# Designing an antibody Fv against Serratia DNA polymerase II

How do you grip a surface where acidic and basic side chains are interspersed with aromatic rings, prolines and aliphatic groups? Covering nonpolar surface is generally favorable, but every charge covered along with it loses water and needs something in return. That is the problem posed by this target, a sequence from Serratia DNA polymerase II that may represent just one domain.

Target sequence: MSFNLANKTKEEMDKIYVDKEAAGVAFKERYYQPVIAEQVAASQPPHLQDYFFERLKVHRAYSKTLGRIAPPQEERK

Starting Fv: VH: EVQLVQSGAEVKKPGDSLKISCKGSGYDITKYSIGWVRQKPGKGLEWMGIIIPRQKDERYSPSSLGQVSISVDKSISTAYLQWSSLKASDTAMYYCARGREKLASYGQLGLLAYWGQGTLVTVSS VL: QSVLTQPPSVSAAPGQKVTISCSGSNSDFGRPHVSWYQQLPETAPKLLIYENNKRPSGIPDRFSGSKSGTSATLGITGLQTGDEADYYCGTWDRLPDDQVFGTGTKVTVL

Folding the sequences together gives this model.
């Protein structure tokens, strides 16, 4: 049994988690929820921070293909 | 003191390539967005695009997409706007501008707080 | 594609007040972030108002902004000869590539 398979599985799981975090940022941006992409990136494993931004770019582009969402309306009186 | 100093005026012919520069000082260029705005003679401001260097994300207006390239060389704190083949209709003043906030939320990345002095590009036969 | 419409010009005597409108569609004003830029003759634009009604440091309080529905307004009170300039509104949506400028308004001090 190769320990390379176990290492590959962990790295694959970490990338999946990082990708989900990037998708979460794009989702919050589209729904006008507070988020700072740089702060979310800083919480990722250092060697995957560039990957985070690569995936964020993809998710932001996908969000742009979806219809506009009206921002929260200002409270009336 | 935050400053954006642009390269000098250019006189070019249709078909020429061109790369104009915007050197930032007094701040870390990798922490802020840099946008480009053009102003054709006698006309208003026209958004061209933005680069977010830390995020490796460059975005273009519909009219600029495929027409120009925006890039950054962070080793010399310099942003670029680049054409492979200029047209006479590219005659304009070009401004670079920096975003206001370092760790900005998404709605603040296009807010242009600091502006360069402009680069006049004249394209004529 | 979006167009933010401003009046081409407004004018008033020194000391008076002017207002400049900036109108767009609901999709143009879907974001609460309207900015205003001042361009003095032969100079680069300068940020005057951000986030609808906030002033950067160094901008006097006689400049004010507001936003309601699909319209935004820049107000200049105590008009001075040094205010003679072009004024542009700007908005952005979800991402910076949705940014657009208004058509511009020339303020003339009589």

All the structures and binding effects here are computed, and none has been measured. H: and L: mark the binder's heavy and light chains, and residues without a prefix belong to the target. Numbering runs sequentially along each chain instead of following an antibody scheme. Each variant is built from, and compared with, the best design so far, called the reference.

## Variant 1

The change is H: tyrosine 106 to phenylalanine, and the predicted hold on the target is looser. This removes a hydroxyl from CDR-H3 while keeping the ring. Neither the starting design nor the variant can be placed reliably on the target, so contacts offer no explanation. The starting design remains the reference.

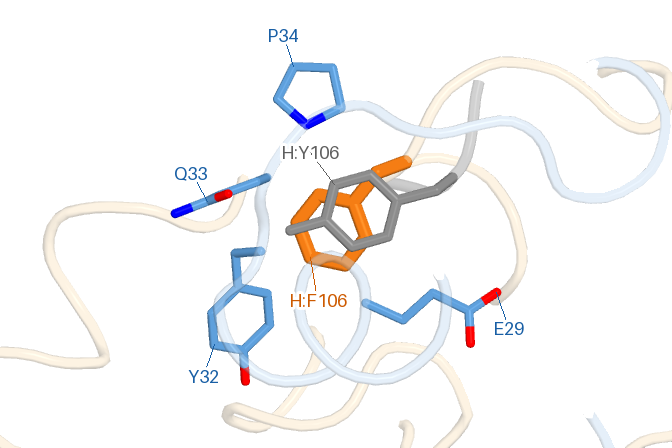
H: tyrosine 106 to phenylalanine near Glu29 and Tyr32, with the old binder overlaid on the new pose, the old side chain gray, the new one orange and target residues blue. Each close-up shows one of several predicted models, with close polar atoms joined by dashes; some don't hold up in repeat predictions, and the text doesn't count them.

## Variant 2

Predicted affinity decreases with H: arginine 59 to tyrosine, L: glycine 30 to tyrosine and L: aspartate 93 to histidine. The substitutions put rings into CDR-H2, CDR-L1 and CDR-L3, replacing two charged residues and a flexible glycine. There is still no trustworthy pose, so the cause is unclear, and all three are dropped.

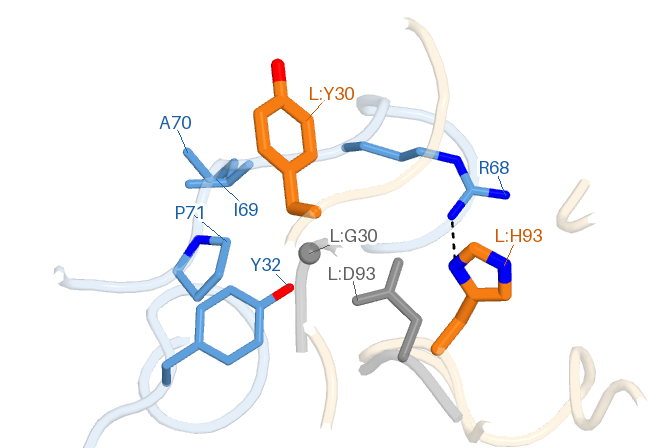
L: aspartate 93 to histidine and L: glycine 30 to tyrosine, shown with Tyr32 and Arg68 through Pro71.

## Variant 3

Following H: serine 105 to isoleucine, the binder is expected to bind less tightly. A small polar side chain in CDR-H3 becomes a branched hydrophobic one, but the pose remains too uncertain to say what either touches. Serine stays.

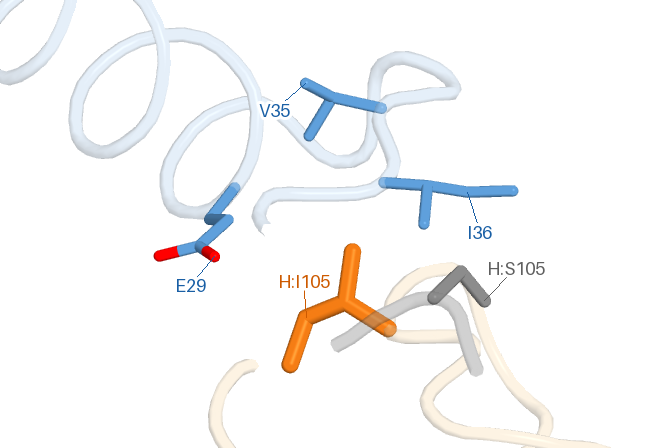
H: serine 105 to isoleucine, shown with Glu29, Val35 and Ile36.

## Variant 4

Together, H: arginine 54 to leucine, H: tyrosine 106 to phenylalanine and L: histidine 33 to glycine make a binder predicted to be superior to the reference. A credible pose now emerges. H:Leu54 in CDR-H2 rests against Glu38, H:Phe106 lies against Glu29 and Arg60, and L:Gly33 in CDR-L1 has no persistent contact.

Leucine and phenylalanine can both cover the hydrocarbon portions of charged side chains. However, the same phenylalanine fared worse alone in variant 1, so the gain presumably depends on one or both of the accompanying substitutions. All three carry forward as the new reference.

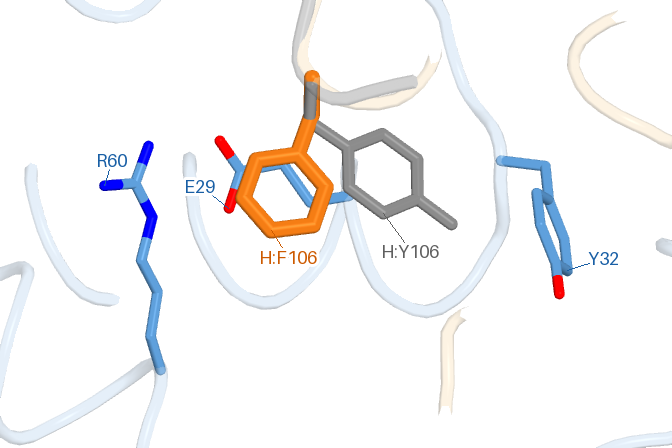
H: tyrosine 106 to phenylalanine, shown with Glu29, Tyr32 and Arg60.

## Variant 5

Here the changes are H: isoleucine 52 to tyrosine, L: aspartate 28 to methionine and L: leucine 95 to histidine, and the modelled hold is far looser. In the reference, H:Ile52 in CDR-H2 only grazes Glu38. L:Asp28 in CDR-L1 forms a salt bridge with Arg68 and both touches and hydrogen-bonds to Tyr32. L:Leu95 in CDR-L3 nestles against Lys64, Gly67 and Arg68, with its backbone hydrogen-bonded to Arg68.

The variant has no reliable pose. Disturbing two partners of Arg68 at once is a plausible cause, though the substitutions cannot be separated. None is kept.

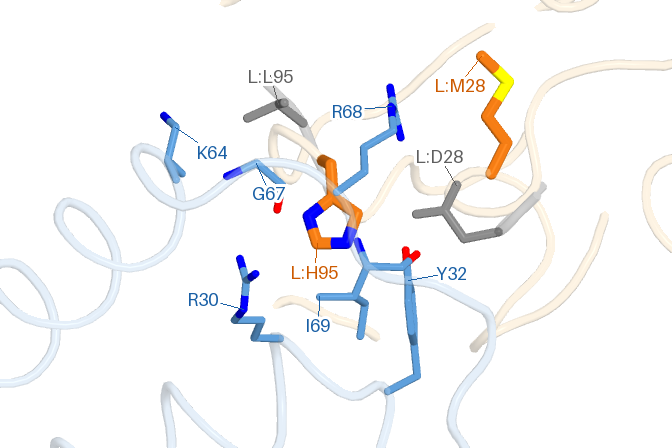
L: leucine 95 to histidine and L: aspartate 28 to methionine, overlaid on the reference pose near Tyr32, Lys64 and Arg68.

## Variant 6

With L: asparagine 26 to tyrosine, L: aspartate 28 to methionine and L: proline 32 to isoleucine, computed affinity falls sharply. All three sit in CDR-L1. In the reference, L:Asn26 lies against Arg68 and hydrogen-bonds to it, L:Asp28 pairs with its charge, and L:Pro32 touches Tyr32.

Again the model cannot place the binder. Methionine cannot supply the salt bridge, which makes it a suspect shared with variant 5, but losing proline could also alter the loop's shape. The reference stands.

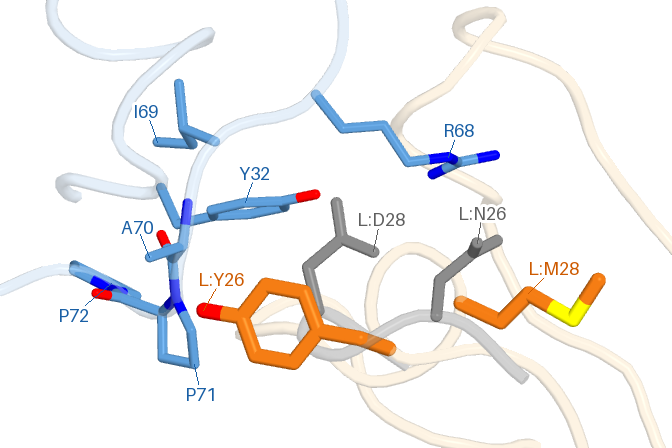
L: asparagine 26 to tyrosine and L: aspartate 28 to methionine, overlaid on the reference pose near Tyr32 and Arg68 through Pro72.

## Variant 7

After H: serine 105 to tryptophan, the binder is predicted to bind more tightly. Serine only brushes Val35 and Ile36, whereas the indole lies against Tyr32 and Pro34. Nearby, H:Phe106 trades Arg60 for Tyr32, and L:Asp28 gains close contact with Arg68. There are apparent costs: L:Ser2 loses a hydrogen bond to Arg68, and L:Arg94 loses one to the Glu29 backbone while approaching the like-charged Arg30.

A broad, flat ring suits tyrosine and proline surfaces, which probably explains the net gain. Isoleucine did not help in variant 3, albeit in a different background, so hydrophobicity alone may be insufficient. H:Trp105 joins the reference.

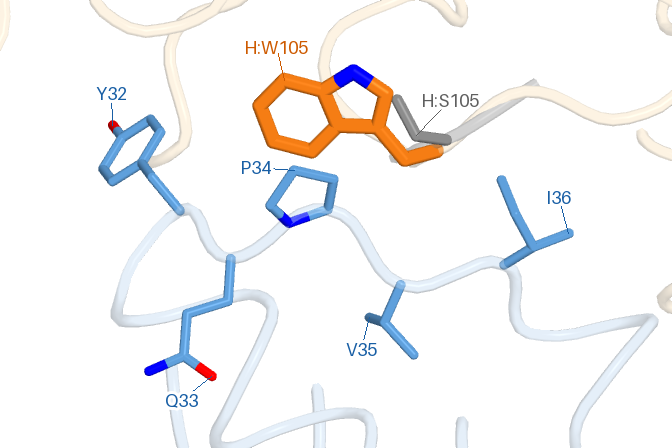
H: serine 105 to tryptophan, shown with Tyr32 through Ile36.

## Variant 8

The combination of H: leucine 54 to valine, H: lysine 56 to arginine and L: proline 32 to serine is predicted to be inferior to the reference. The pose shifts. Where H:Leu54 rested against Glu38, valine touches Ile36 and makes a backbone-to-backbone hydrogen bond with Glu38. H:Lys56 in CDR-H2 had a salt bridge to Asp50 and a backbone hydrogen bond to Lys57. Arginine instead pairs with Glu38, touches Phe53 and bonds through its backbone to Arg60.

H:Gln55 exchanges its contacts with Glu38 and Phe53 for hydrogen bonds to Val35, Ala37 and Arg60, while L:Ser32 loses proline's contact with Tyr32. The new interactions apparently fail to repay the old, and the set is discarded.

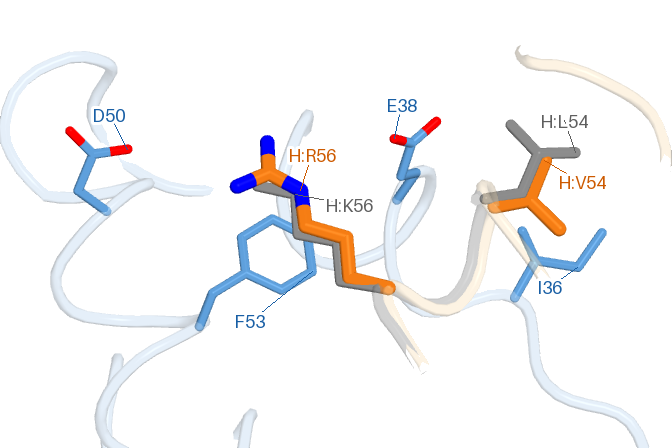
H: lysine 56 to arginine and H: leucine 54 to valine near Ile36, Glu38, Asp50 and Phe53, with the old binder overlaid on the new pose.

## Variant 9

The change is L: aspartate 28 to asparagine, and the predicted hold is much looser. Asparagine still touches Tyr32, reaches Pro71 and hydrogen-bonds to the Ile69 backbone, but the salt bridge to Arg68 and the hydrogen bond to Tyr32 disappear. L:Asn26 also loses its close contact with Arg68, and L:Arg94 its bond to the Gly67 backbone.

Because the two side chains are almost the same size, this points to the negative charge as the important feature. That reading also fits both methionine variants. Aspartate stays.

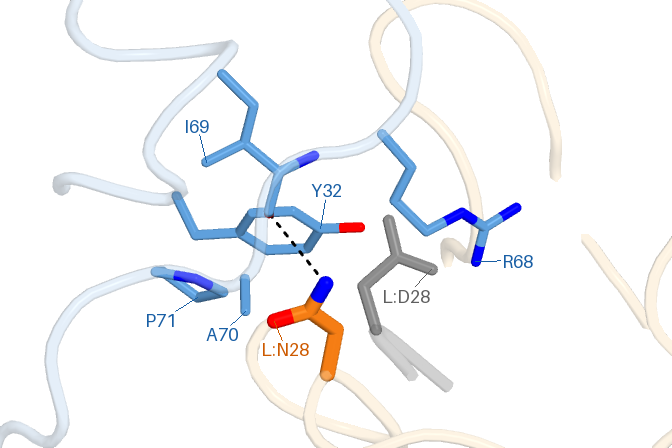
L: aspartate 28 to asparagine, shown with Tyr32 and Arg68 through Pro71.

## Variant 10

Predicted affinity drops steeply following H: leucine 54 to phenylalanine, H: tryptophan 105 to glutamine and L: arginine 31 to histidine. H:Phe54 keeps the Glu38 contact and adds Phe53. H:Gln105 touches Ile36 instead of Tyr32 and Pro34. In CDR-L1, L:His31 remains against Tyr32 and Pro71 but lacks arginine's salt bridge to Glu75.

Tyr32 also loses contact with H:Phe106 and L:Pro32, along with its hydrogen bond to L:Asp28. Uncovering that ring and breaking a charge pair could both contribute, and phenylalanine's own effect is unknown. The reference is unchanged.

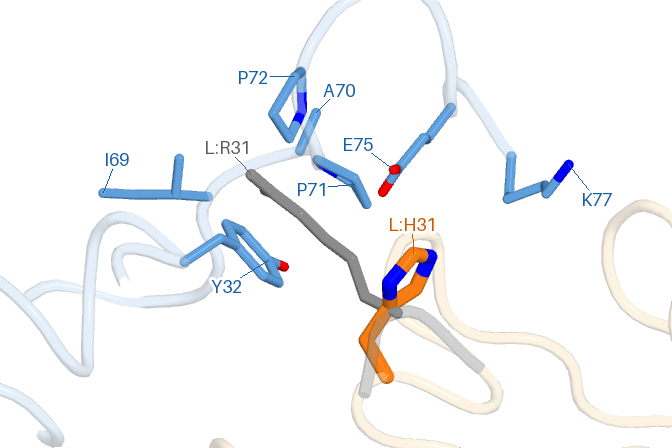
L: arginine 31 to histidine, shown with Tyr32, Pro71, Pro72 and Glu75.

## Variant 11

With L: arginine 31 to tyrosine, the binder is expected to bind far less tightly. Tyrosine preserves the contacts with Tyr32 and Pro71, adds Pro72 and hydrogen-bonds to the Tyr32 backbone, but it cannot form the salt bridge to Glu75. Elsewhere, H:Asp57 gains a salt bridge to Arg60, while L:Pro32 leaves Tyr32 and H:Leu103 leaves Ile36.

Arginine can lie along rings while presenting a positive charge at its tip. Histidine and tyrosine both reproduce only the first role, suggesting that the second matters here. Arginine is retained.

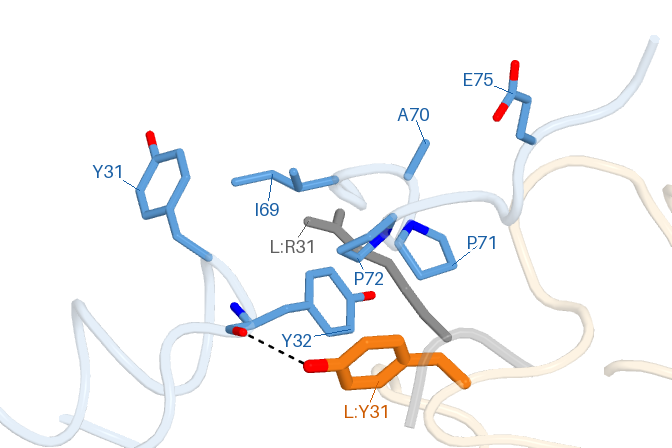
L: arginine 31 to tyrosine, shown with Tyr31, Tyr32, Pro71, Pro72 and Glu75.

## Variant 12

In the model, H: leucine 103 to glutamate, H: phenylalanine 106 to threonine and L: aspartate 93 to glutamate leave the binder far inferior to the reference. H:Leu103 in CDR-H3 covers Ile36 and Glu38. Glutamate retains only Glu38, placing acid beside acid. H:Thr106 hydrogen-bonds to Glu29 but gives up the ring's contact with Tyr32.

In CDR-L3, L:Asp93 forms a salt bridge with Arg68, whereas the longer glutamate merely skims Arg68 and Tyr32. Neighboring L:Arg94 loses its bonds to the Ser63 and Gly67 backbones. Any of these could hurt, and none of the substitutions carries forward.

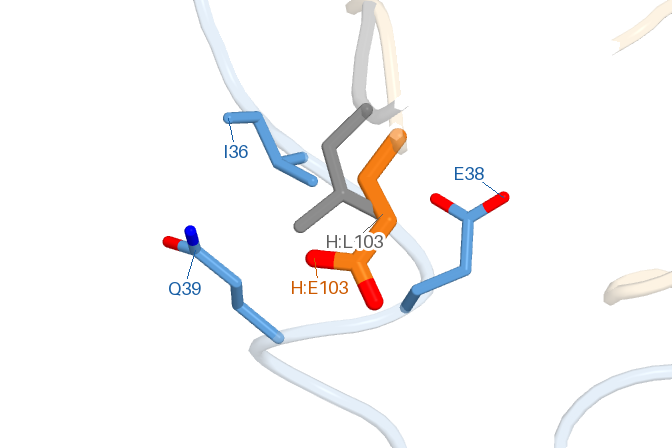
H: leucine 103 to glutamate, shown with Ile36, Glu38 and Gln39.

## Variant 13

The changes are H: lysine 56 to leucine, L: aspartate 93 to lysine and L: arginine 94 to lysine, and the computed hold is much looser. No dependable pose remains. Leucine cannot replace the salt bridge from H:Lys56 to Asp50, and L:Lys93 puts a positive charge where aspartate paired with Arg68.

Despite its proximity to Arg30, L:Arg94 in the reference lies against Arg30 and Tyr32 and hydrogen-bonds to the Ser63 and Gly67 backbones. Lysine lacks the flat guanidinium suited to such a network. The blame cannot be divided, and the reference holds.

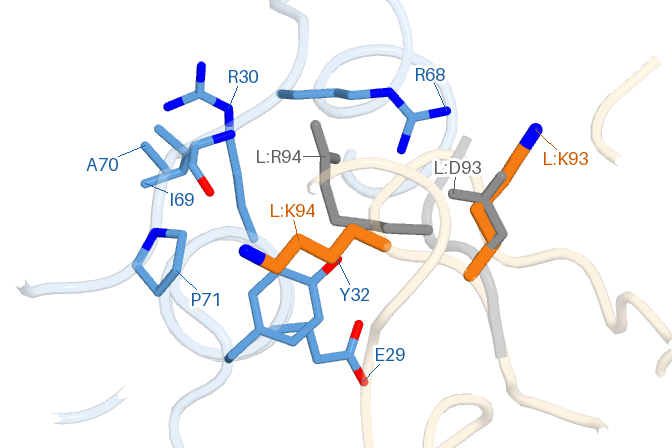
L: arginine 94 to lysine and L: aspartate 93 to lysine, overlaid on the reference pose near Arg30, Tyr32 and Arg68.

## Variant 14

Modelled affinity decreases greatly after H: aspartate 57 to isoleucine, and the binder can no longer be positioned with confidence. In the reference, this CDR-H2 aspartate simply rests against Lys57, which hardly explains so large an effect. It pairs with Arg60 in variants 11 and 12, so an acid may suit this basic patch, or it may support the loop's shape. Aspartate stays.

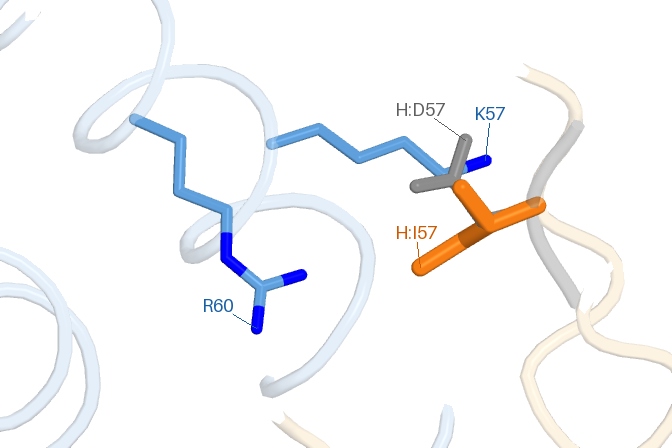
H: aspartate 57 to isoleucine, overlaid on the reference pose near Lys57 and Arg60.

## Variant 15

Following H: alanine 104 to valine, L: serine 27 to methionine and L: aspartate 98 to glycine, the binder is predicted to bind more tightly. In CDR-L1, serine only grazes Ala70 and Pro71, while L:Met27 settles against Arg68 and Ala70. H:Val104 in CDR-H3 adds a light touch on Glu38 to alanine's on Ile36. Neither residue at L:98 in CDR-L3 makes lasting contact.

H:Asp57 gains the salt bridge to Arg60, and L:Asp28 loses its hydrogen bond to Tyr32. Methionine's flexible nonpolar chain plausibly suits the arginine stem and alanine, but its contribution is not isolated. All three substitutions are kept.

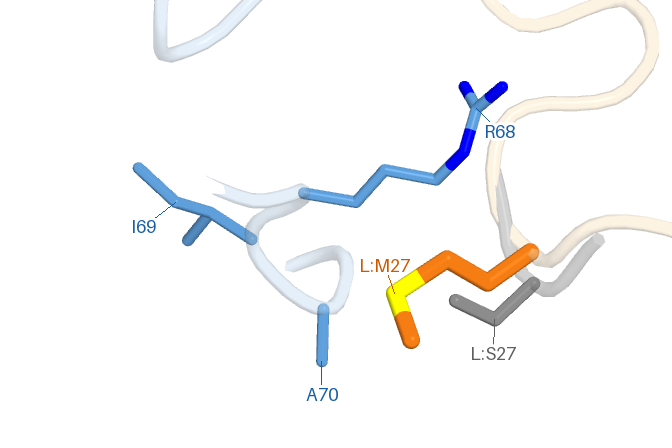
L: serine 27 to methionine, shown with Arg68, Ile69 and Ala70.

## What this target wants

Variant 15 is the best design overall. It is predicted to bind far better than the start, with moderate confidence in its modelled interface.

Final Fv: VH: EVQLVQSGAEVKKPGDSLKISCKGSGYDITKYSIGWVRQKPGKGLEWMGIIIPLQKDERYSPSSLGQVSISVDKSISTAYLQWSSLKASDTAMYYCARGREKLVWFGQLGLLAYWGQGTLVTVSS VL: QSVLTQPPSVSAAPGQKVTISCSGSNMDFGRPGVSWYQQLPETAPKLLIYENNKRPSGIPDRFSGSKSGTSATLGITGLQTGDEADYYCGTWDRLPDGQVFGTGTKVTVL

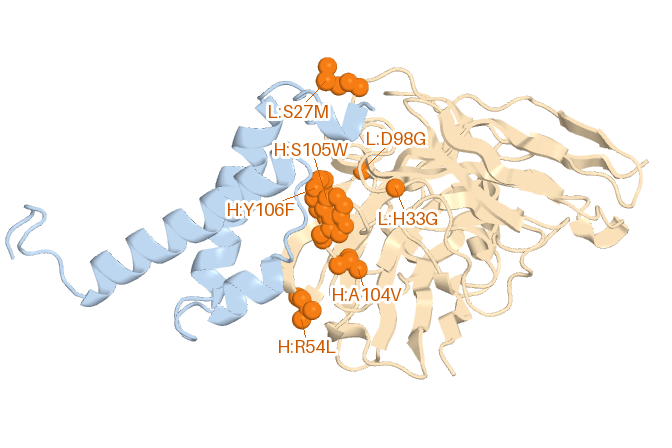
The final complex, with the target pale blue, the binder pale orange and side chains that differ from the start as orange spheres.

The predictions favor covering the target's Tyr32 to Pro34 loop with rings. Tryptophan at H:105 has the most direct support, accompanied by H:Phe106 and L:Pro32. Nonpolar side chains at H:54, H:103, L:27 and L:95 cover Ile36, Ala70 and parts of Glu38, Lys64 and Arg68, though none is tested alone.

Around that packing, the predictions favor matched charges. Single substitutions support aspartate at L:28 facing Arg68, arginine at L:31 reaching Glu75, and aspartate at H:57 beside Lys57 and Arg60. The final model also pairs L:Asp93 with Arg68, H:Lys56 with Asp50 and L:Asp97 with Lys64. H:Gln55 hydrogen-bonds to Glu38 and Arg60, and L:Arg94 to the backbones of Ser63, Leu66 and Gly67.

The predictions argue against neutralizing these charges, even with a near match in shape or a ring that adds contacts. With less certainty, they also disfavor an acid at H:103 beside Glu38, a base at L:93 beside Arg68, and replacing the rings around Tyr32 with small polar groups.